# Nanobody mutations against a HEPN domain protein

The target is a HEPN domain-containing protein from Streptomyces.

Target sequence: MTRWNQGRATVDALIDSGGLERAPASQQAAEAELVRARTHVGSARQLAATDPEGAYTLAYDAARRALAAVLQNQGLRATSRGGHTVIYEAVRAQLDPPLGSMLRPFNRMRARRNEVE

Starting nanobody sequence: QVQLQESGGGLVQAGGSLRLSCAASGSIGSILAFGWYRQAPGKEREFVAGIFLFAITDYADSVKGRFTISRDNDTVYLQMNSLKPEDTAVYYCAALKLLPVSEGESYDYWGQGTQVTVSS

All structures and binding changes here are computed predictions, and none has been checked by experiment.

## Variant 1

The binder's Ile31 makes a backbone hydrogen bond to target Arg38, and its Leu96 touches target Leu95, Leu99 and Met102. What follows from mutating isoleucine 31 to tyrosine and leucine 96 to isoleucine?

The pair is predicted to be tolerated, and the starting design remains the reference, the best so far. Ile96 keeps the same partners, while binder positions 29 and 31 lose their bonds to Arg38. A new contact from binder Leu32 to target Leu67 may compensate.

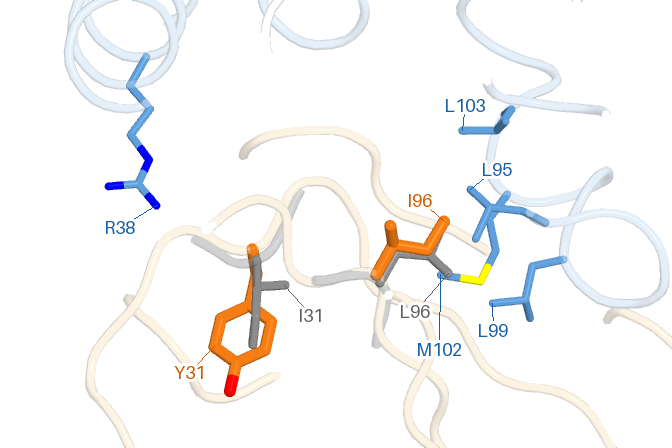
Isoleucine 31 to tyrosine and leucine 96 to isoleucine, with old side chains gray, new ones orange, and target residues including Arg38 and Met102 blue. Throughout, dashed lines are the polar contacts of just the one model drawn; the text goes by what most predictions agree on, which may be fewer bonds.

## Variant 2

Binder Tyr59 grazes target Arg104, and binder Asp108 touches target Leu99. How do tyrosine 59 to phenylalanine and aspartate 108 to serine fare?

Predicted binding is about unchanged, so the reference stays. Ser108 preserves the leucine contact, and Phe59 gains a backbone hydrogen bond to Arg104 without evident net benefit.

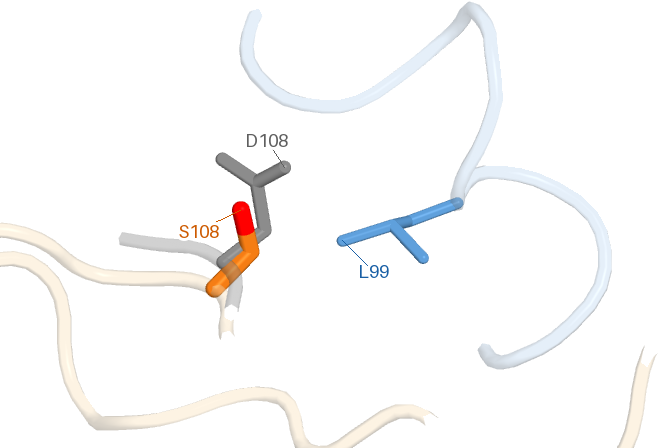
Aspartate 108 to serine, beside target Leu99.

## Variant 3

Binder Phe52 lies against target Ala63, Leu67 and Pro105. What if phenylalanine 52 to leucine accompanies leucine 96 to isoleucine, next to target Leu95, Leu99 and Met102?

This is predicted to strengthen binding and becomes the reference. Ile96 retains its neighbors, while Leu52 only brushes the target around Pro105. The contacts do not explain the gain, and neither mutation is tested alone.

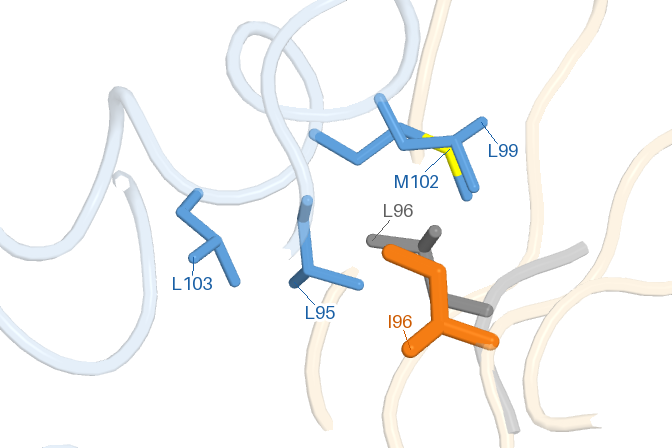
Leucine 96 to isoleucine, among target Leu95, Leu99, Met102 and Leu103.

## Variant 4

Binder Ala55 touches target Arg45, and binder Leu99 skims target Asn73. What do alanine 55 to tyrosine and leucine 99 to valine do?

They are expected to hurt badly and are dropped. Tyr55 finds no lasting partner, and the binder shifts, losing hydrogen bonds to target Arg38 and Pro98. The ring may be too bulky for the original fit.

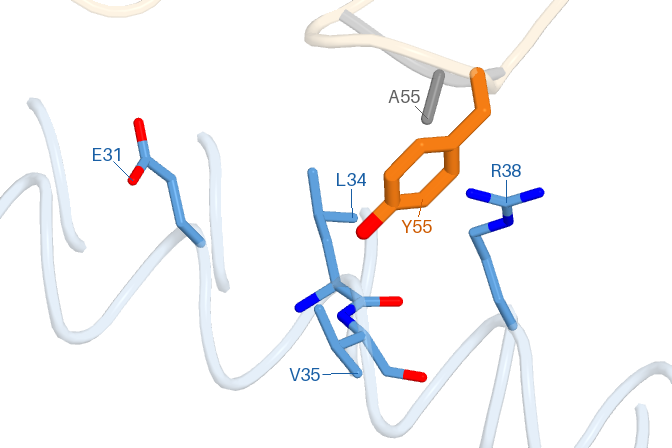
Alanine 55 to tyrosine, with the old binder overlaid on the new pose, near target Leu34 and Arg38.

## Variant 5

In the binder's CDR3 loop, Ile96 meets target Leu95, Leu99 and Met102, while Glu103 has no stable contact. What about isoleucine 96 to valine with glutamate 103 to proline?

Binding is predicted to weaken, and the reference holds. Val96 reaches the same residues, and Pro103 stays unengaged. Valine may fill the space less well, or proline may strain the loop.

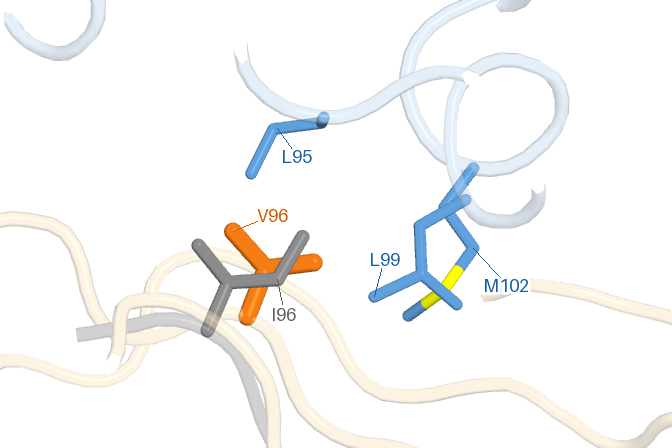
Isoleucine 96 to valine, among target Leu95, Leu99 and Met102.

## Variant 6

Binder Gly29 has a backbone hydrogen bond to target Arg38, and binder Tyr107 rests on target Leu95. What comes of glycine 29 to phenylalanine and tyrosine 107 to tryptophan?

The pair is predicted to be damaging and is set aside. Trp107 reaches target Pro98, Leu99 and Met102, but the binder moves and loses hydrogen bonds to Arg38 and Pro98. The added bulk probably displaces it.

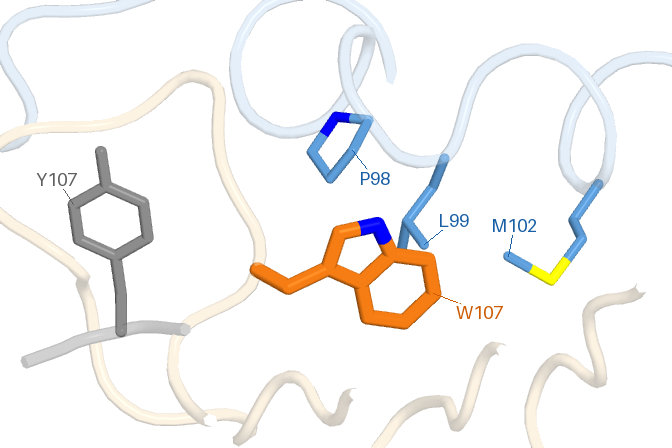
Tyrosine 107 to tryptophan, with the old binder overlaid on the new pose, by target Pro98, Leu99 and Met102.

## Variant 7

Binder Asp58 forms salt bridges with target Arg104 and Arg108 and touches Pro105; binder Ile28 has no regular partner. How do isoleucine 28 to glutamine and aspartate 58 to tyrosine compare?

They are expected to hurt, leaving the reference in place. Gln28 stays free, and Tyr58 hydrogen bonds to Arg104. A neutral side chain probably cannot replace the charge pairing.

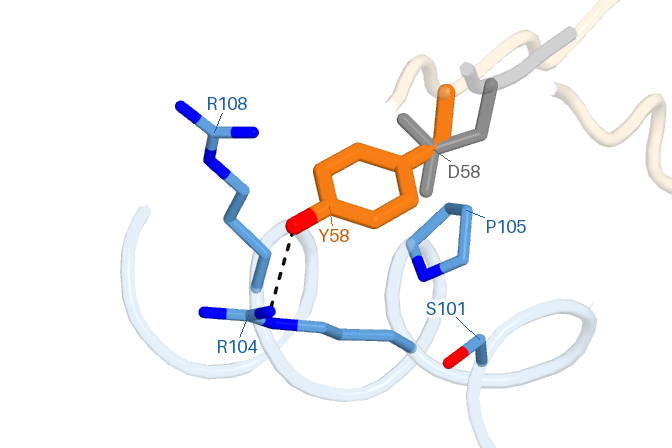
Aspartate 58 to tyrosine, facing target Arg104, Pro105 and Arg108.

## Variant 8

Binder Asp58 pairs with those arginines, and binder Leu98 contacts target Ala30, Glu31, Leu34 and Val70. What happens with aspartate 58 to asparagine and leucine 98 to phenylalanine?

Weaker binding is predicted, so neither is kept. Asn58 hydrogen bonds to target Arg108 and the Ser101 backbone, and Phe98 trades Glu31 for target Ala69. The lost charge is a likely cause, though the larger ring may contribute.

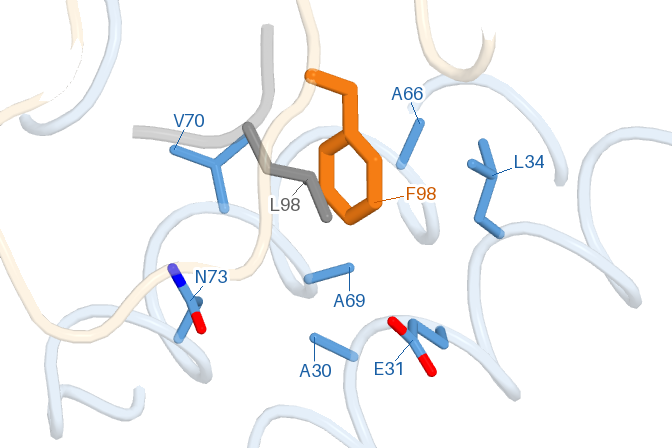
Leucine 98 to phenylalanine, near target Ala30, Leu34, Ala69 and Val70.

## Variant 9

In CDR2, Leu52 lightly touches the target around Pro105, and binder Ile56 meets target Val41 and Pro105. What results from leucine 52 to isoleucine and isoleucine 56 to valine?

These are predicted to weaken binding and are discarded. Ile52 settles against target Leu103, Pro105 and Phe106, and Val56 against Ala59, Pro105 and Met109. Losses elsewhere, including binder Ile31's bond to target Arg38, may outweigh this packing.

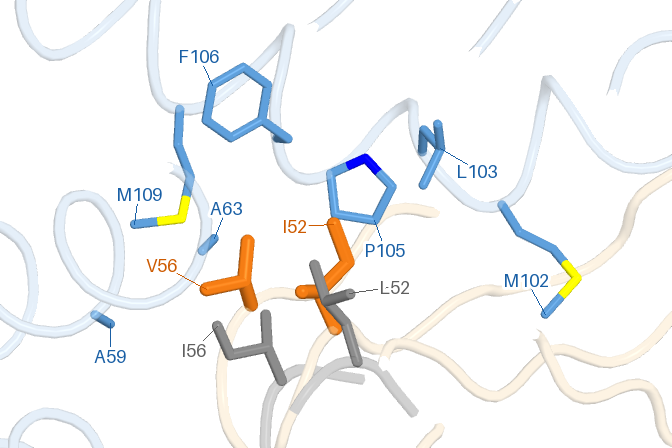
Leucine 52 to isoleucine and isoleucine 56 to valine, near target Pro105, Phe106 and Met109.

## Variant 10

Binder Phe54 leans on target Arg38, while binder Asp58 bridges target Arg104 and Arg108. What is the effect of phenylalanine 54 to leucine and aspartate 58 to lysine?

The prediction is severely damaging, and the reference stands. No reliable bound arrangement emerges, so new contacts cannot be read. Repulsion between lysine and the arginines is a plausible cause.

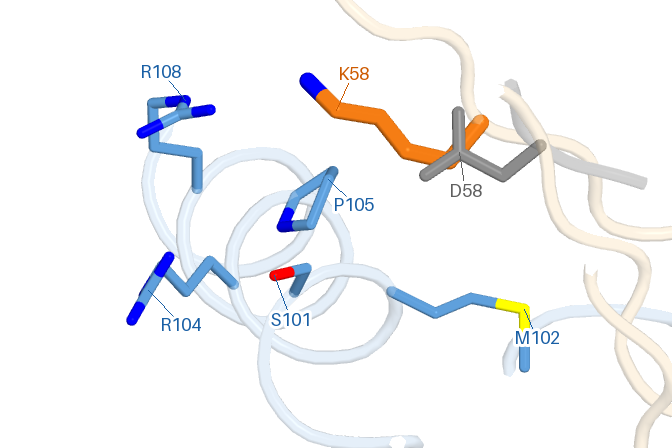
Aspartate 58 to lysine, with target Arg104 and Arg108.

## Variant 11

Binder Pro100 skims target Arg3 and Asn73. What if proline 100 to isoleucine joins aspartate 58 to serine, at the position facing target Arg104 and Arg108?

This is expected to hurt and is not adopted. Ile100 gains a backbone hydrogen bond to Asn73, but Ser58 keeps only target Pro105. The missing salt bridges again seem costly.

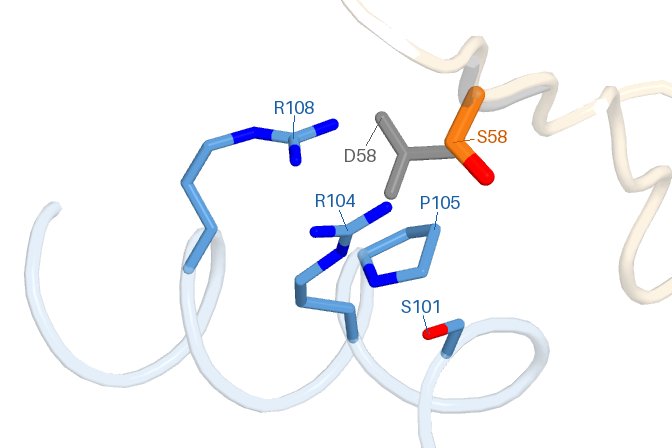
Aspartate 58 to serine, by target Arg104, Pro105 and Arg108.

## Variant 12

Binder Ala33 touches target Met102, and binder Glu103 lacks a steady partner. How do alanine 33 to valine and glutamate 103 to leucine perform?

Predicted binding weakens, so both are dropped. Val33 still meets Met102, and binder Leu103 stays free. Valine may nudge CDR1, since binder Ile31 loses its bond to target Arg38.

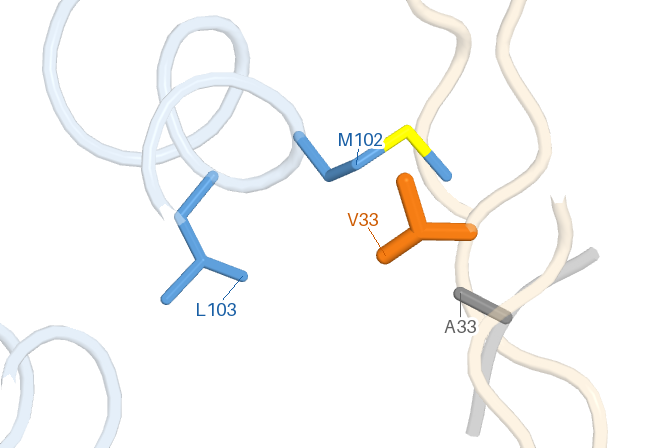
Alanine 33 to valine, beside target Met102 and Leu103.

## Variant 13

Binder Leu98 sits against target Ala30, Glu31, Leu34 and Val70, while binder Leu99 just reaches target Asn73. What do leucine 98 to alanine and leucine 99 to isoleucine bring?

They are predicted to be advantageous and enter the reference. Ala98 makes only light contact, while Ile99 takes over Ala30 and Glu31 and engages Asn73. Binder Val101 also reaches target Gln27. A smaller residue at 98 may let the loop settle better.

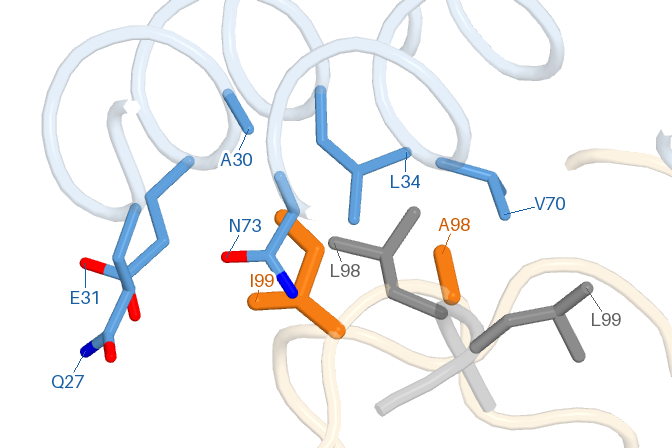
Leucine 98 to alanine and leucine 99 to isoleucine, with the old binder overlaid on the new pose, near target Ala30, Glu31 and Asn73.

## Variant 14

Binder Ala95 grazes target Leu99 and Met102, and binder Ile99 contacts target Ala30, Glu31 and Asn73. What follows from alanine 95 to leucine and isoleucine 99 to threonine?

The pair is predicted to be tolerated but does not replace the reference. Binder Leu95 has no lasting contact, and Thr99 hydrogen bonds to Glu31. That may offset the lost bond between binder Gly29 and target Arg38.

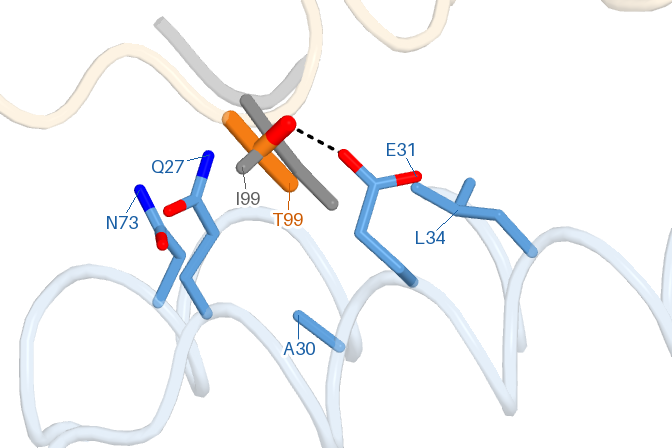
Isoleucine 99 to threonine, near target Glu31 and Asn73.

## Variant 15

Binder Ala33 meets target Met102, and binder Leu53 nestles among target Val41, Ala62, Ala63 and Ala66. What about alanine 33 to tryptophan with leucine 53 to glycine?

Binding is predicted to weaken greatly, and neither is retained. Trp33 reaches target Pro98, Leu99 and Met102, but Gly53 loses contact and the binder shifts. Removing a hydrophobic anchor while adding bulk elsewhere probably unseats it.

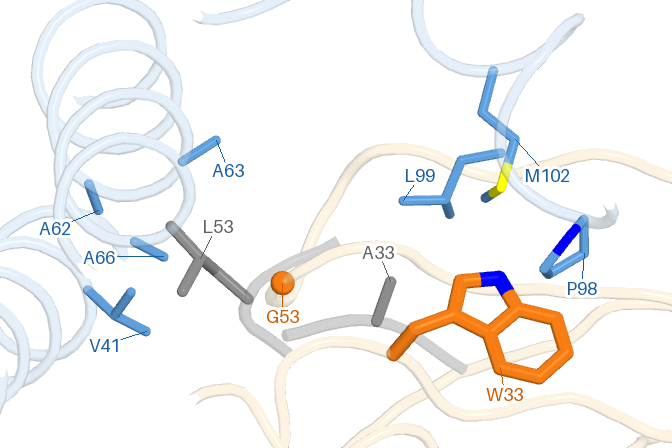
Alanine 33 to tryptophan and leucine 53 to glycine, with target Val41, Ala63, Pro98 and Met102.

## Variant 16

Binder Leu32 touches target Ala66 and Leu67, and binder Phe54 lies along target Arg38. How do leucine 32 to isoleucine and phenylalanine 54 to glutamate fare?

They are expected to help and are carried forward. Ile32 contacts target Leu34 and Ala66, and Glu54 forms a salt bridge with Arg38. Charge pairing plausibly contributes, although the mutations' effects cannot be separated.

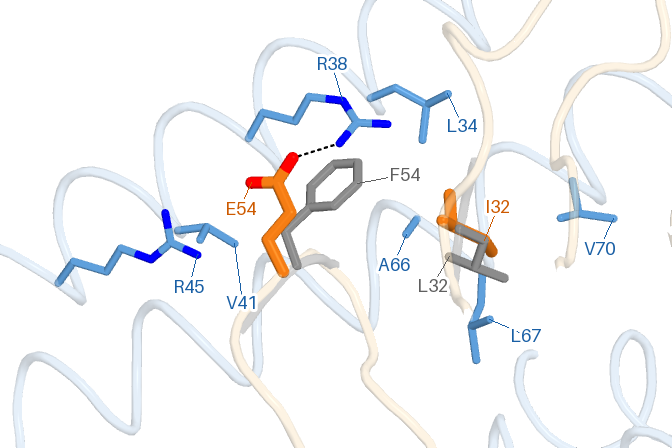
Leucine 32 to isoleucine and phenylalanine 54 to glutamate, near target Leu34, Arg38 and Ala66.

## Variant 17

Binder Ala98 brushes target Leu34, Ala66 and Val70, and binder Asp108 touches target Leu99. What happens with alanine 98 to leucine and aspartate 108 to phenylalanine?

The pair is predicted to be highly damaging, so the reference stays. Leu98 spreads to target Ala30, Glu31 and Ala69, and Phe108 adds target Pro98. Yet binder Gly29 and Ile31 lose their bonds to target Arg38, suggesting that the bulk pries CDR1 away.

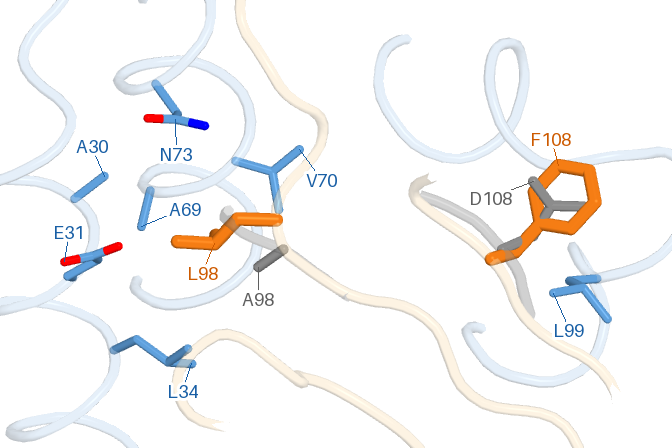
Alanine 98 to leucine and aspartate 108 to phenylalanine, with target Leu34, Val70 and Leu99.

## Variant 18

Binder Ala55 skims target Val41 and Arg45, while binder Asp108 rests on target Leu99. What comes of alanine 55 to isoleucine and aspartate 108 to alanine?

Stronger binding is predicted, making this the reference. Ile55 fits against target Val41, Arg45 and Ala59, and Ala108 makes only faint contact. Fuller packing, or removing a charge beside a hydrophobic patch, could explain the gain.

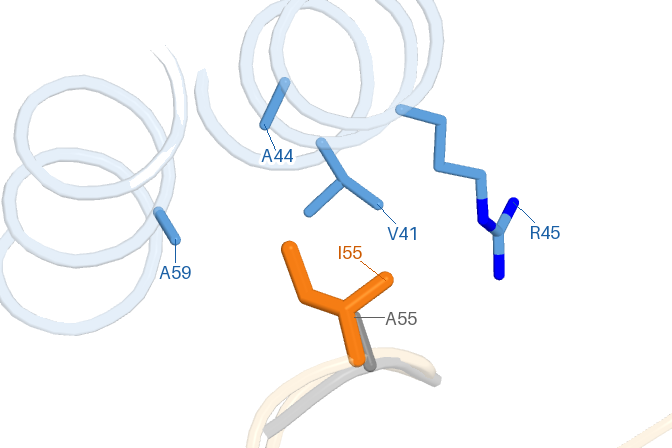
Alanine 55 to isoleucine, among target Val41, Ala44, Arg45 and Ala59.

## What the target wants

Variant 18 is the best overall and is predicted to bind far better than the start. It carries the new residues Ile32, Leu52, Glu54, Ile55, Ile96, Ala98, Ile99 and Ala108.

Final sequence: QVQLQESGGGLVQAGGSLRLSCAASGSIGSIIAFGWYRQAPGKEREFVAGILLEIITDYADSVKGRFTISRDNDTVYLQMNSLKPEDTAVYYCAAIKAIPVSEGESYAYWGQGTQVTVSS

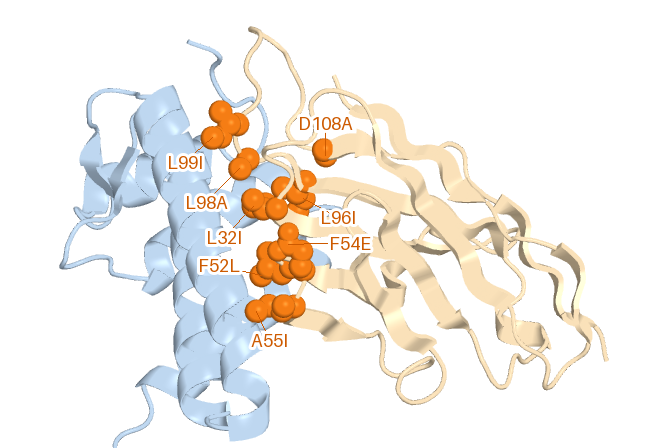
The final complex, with the target pale blue, the binder pale orange and mutated side chains as orange spheres.

The predictions favor acidic binder residues facing target arginines: Asp58 at Arg104 and Arg108, and Glu54 at Arg38, which also bonds to the binder's backbone at Gly29 and Ile31.

They also favor aliphatic packing. Binder Leu53, Ile55 and Ile56 cover the target around Val41, Ala59 and Ala63. Binder Ile96, with framework Tyr37, Phe47 and Trp110, covers the patch around target Leu99 and Met102. A small Ala98 beside Ile99 suits the target helix bearing Ala30 and Leu34.

Because the mutations come in pairs, these individual preferences are inferences. The predictions argue against removing the negative charge at binder position 58, stripping the side chain from 53, or placing large rings at 29, 33, 55 or 108.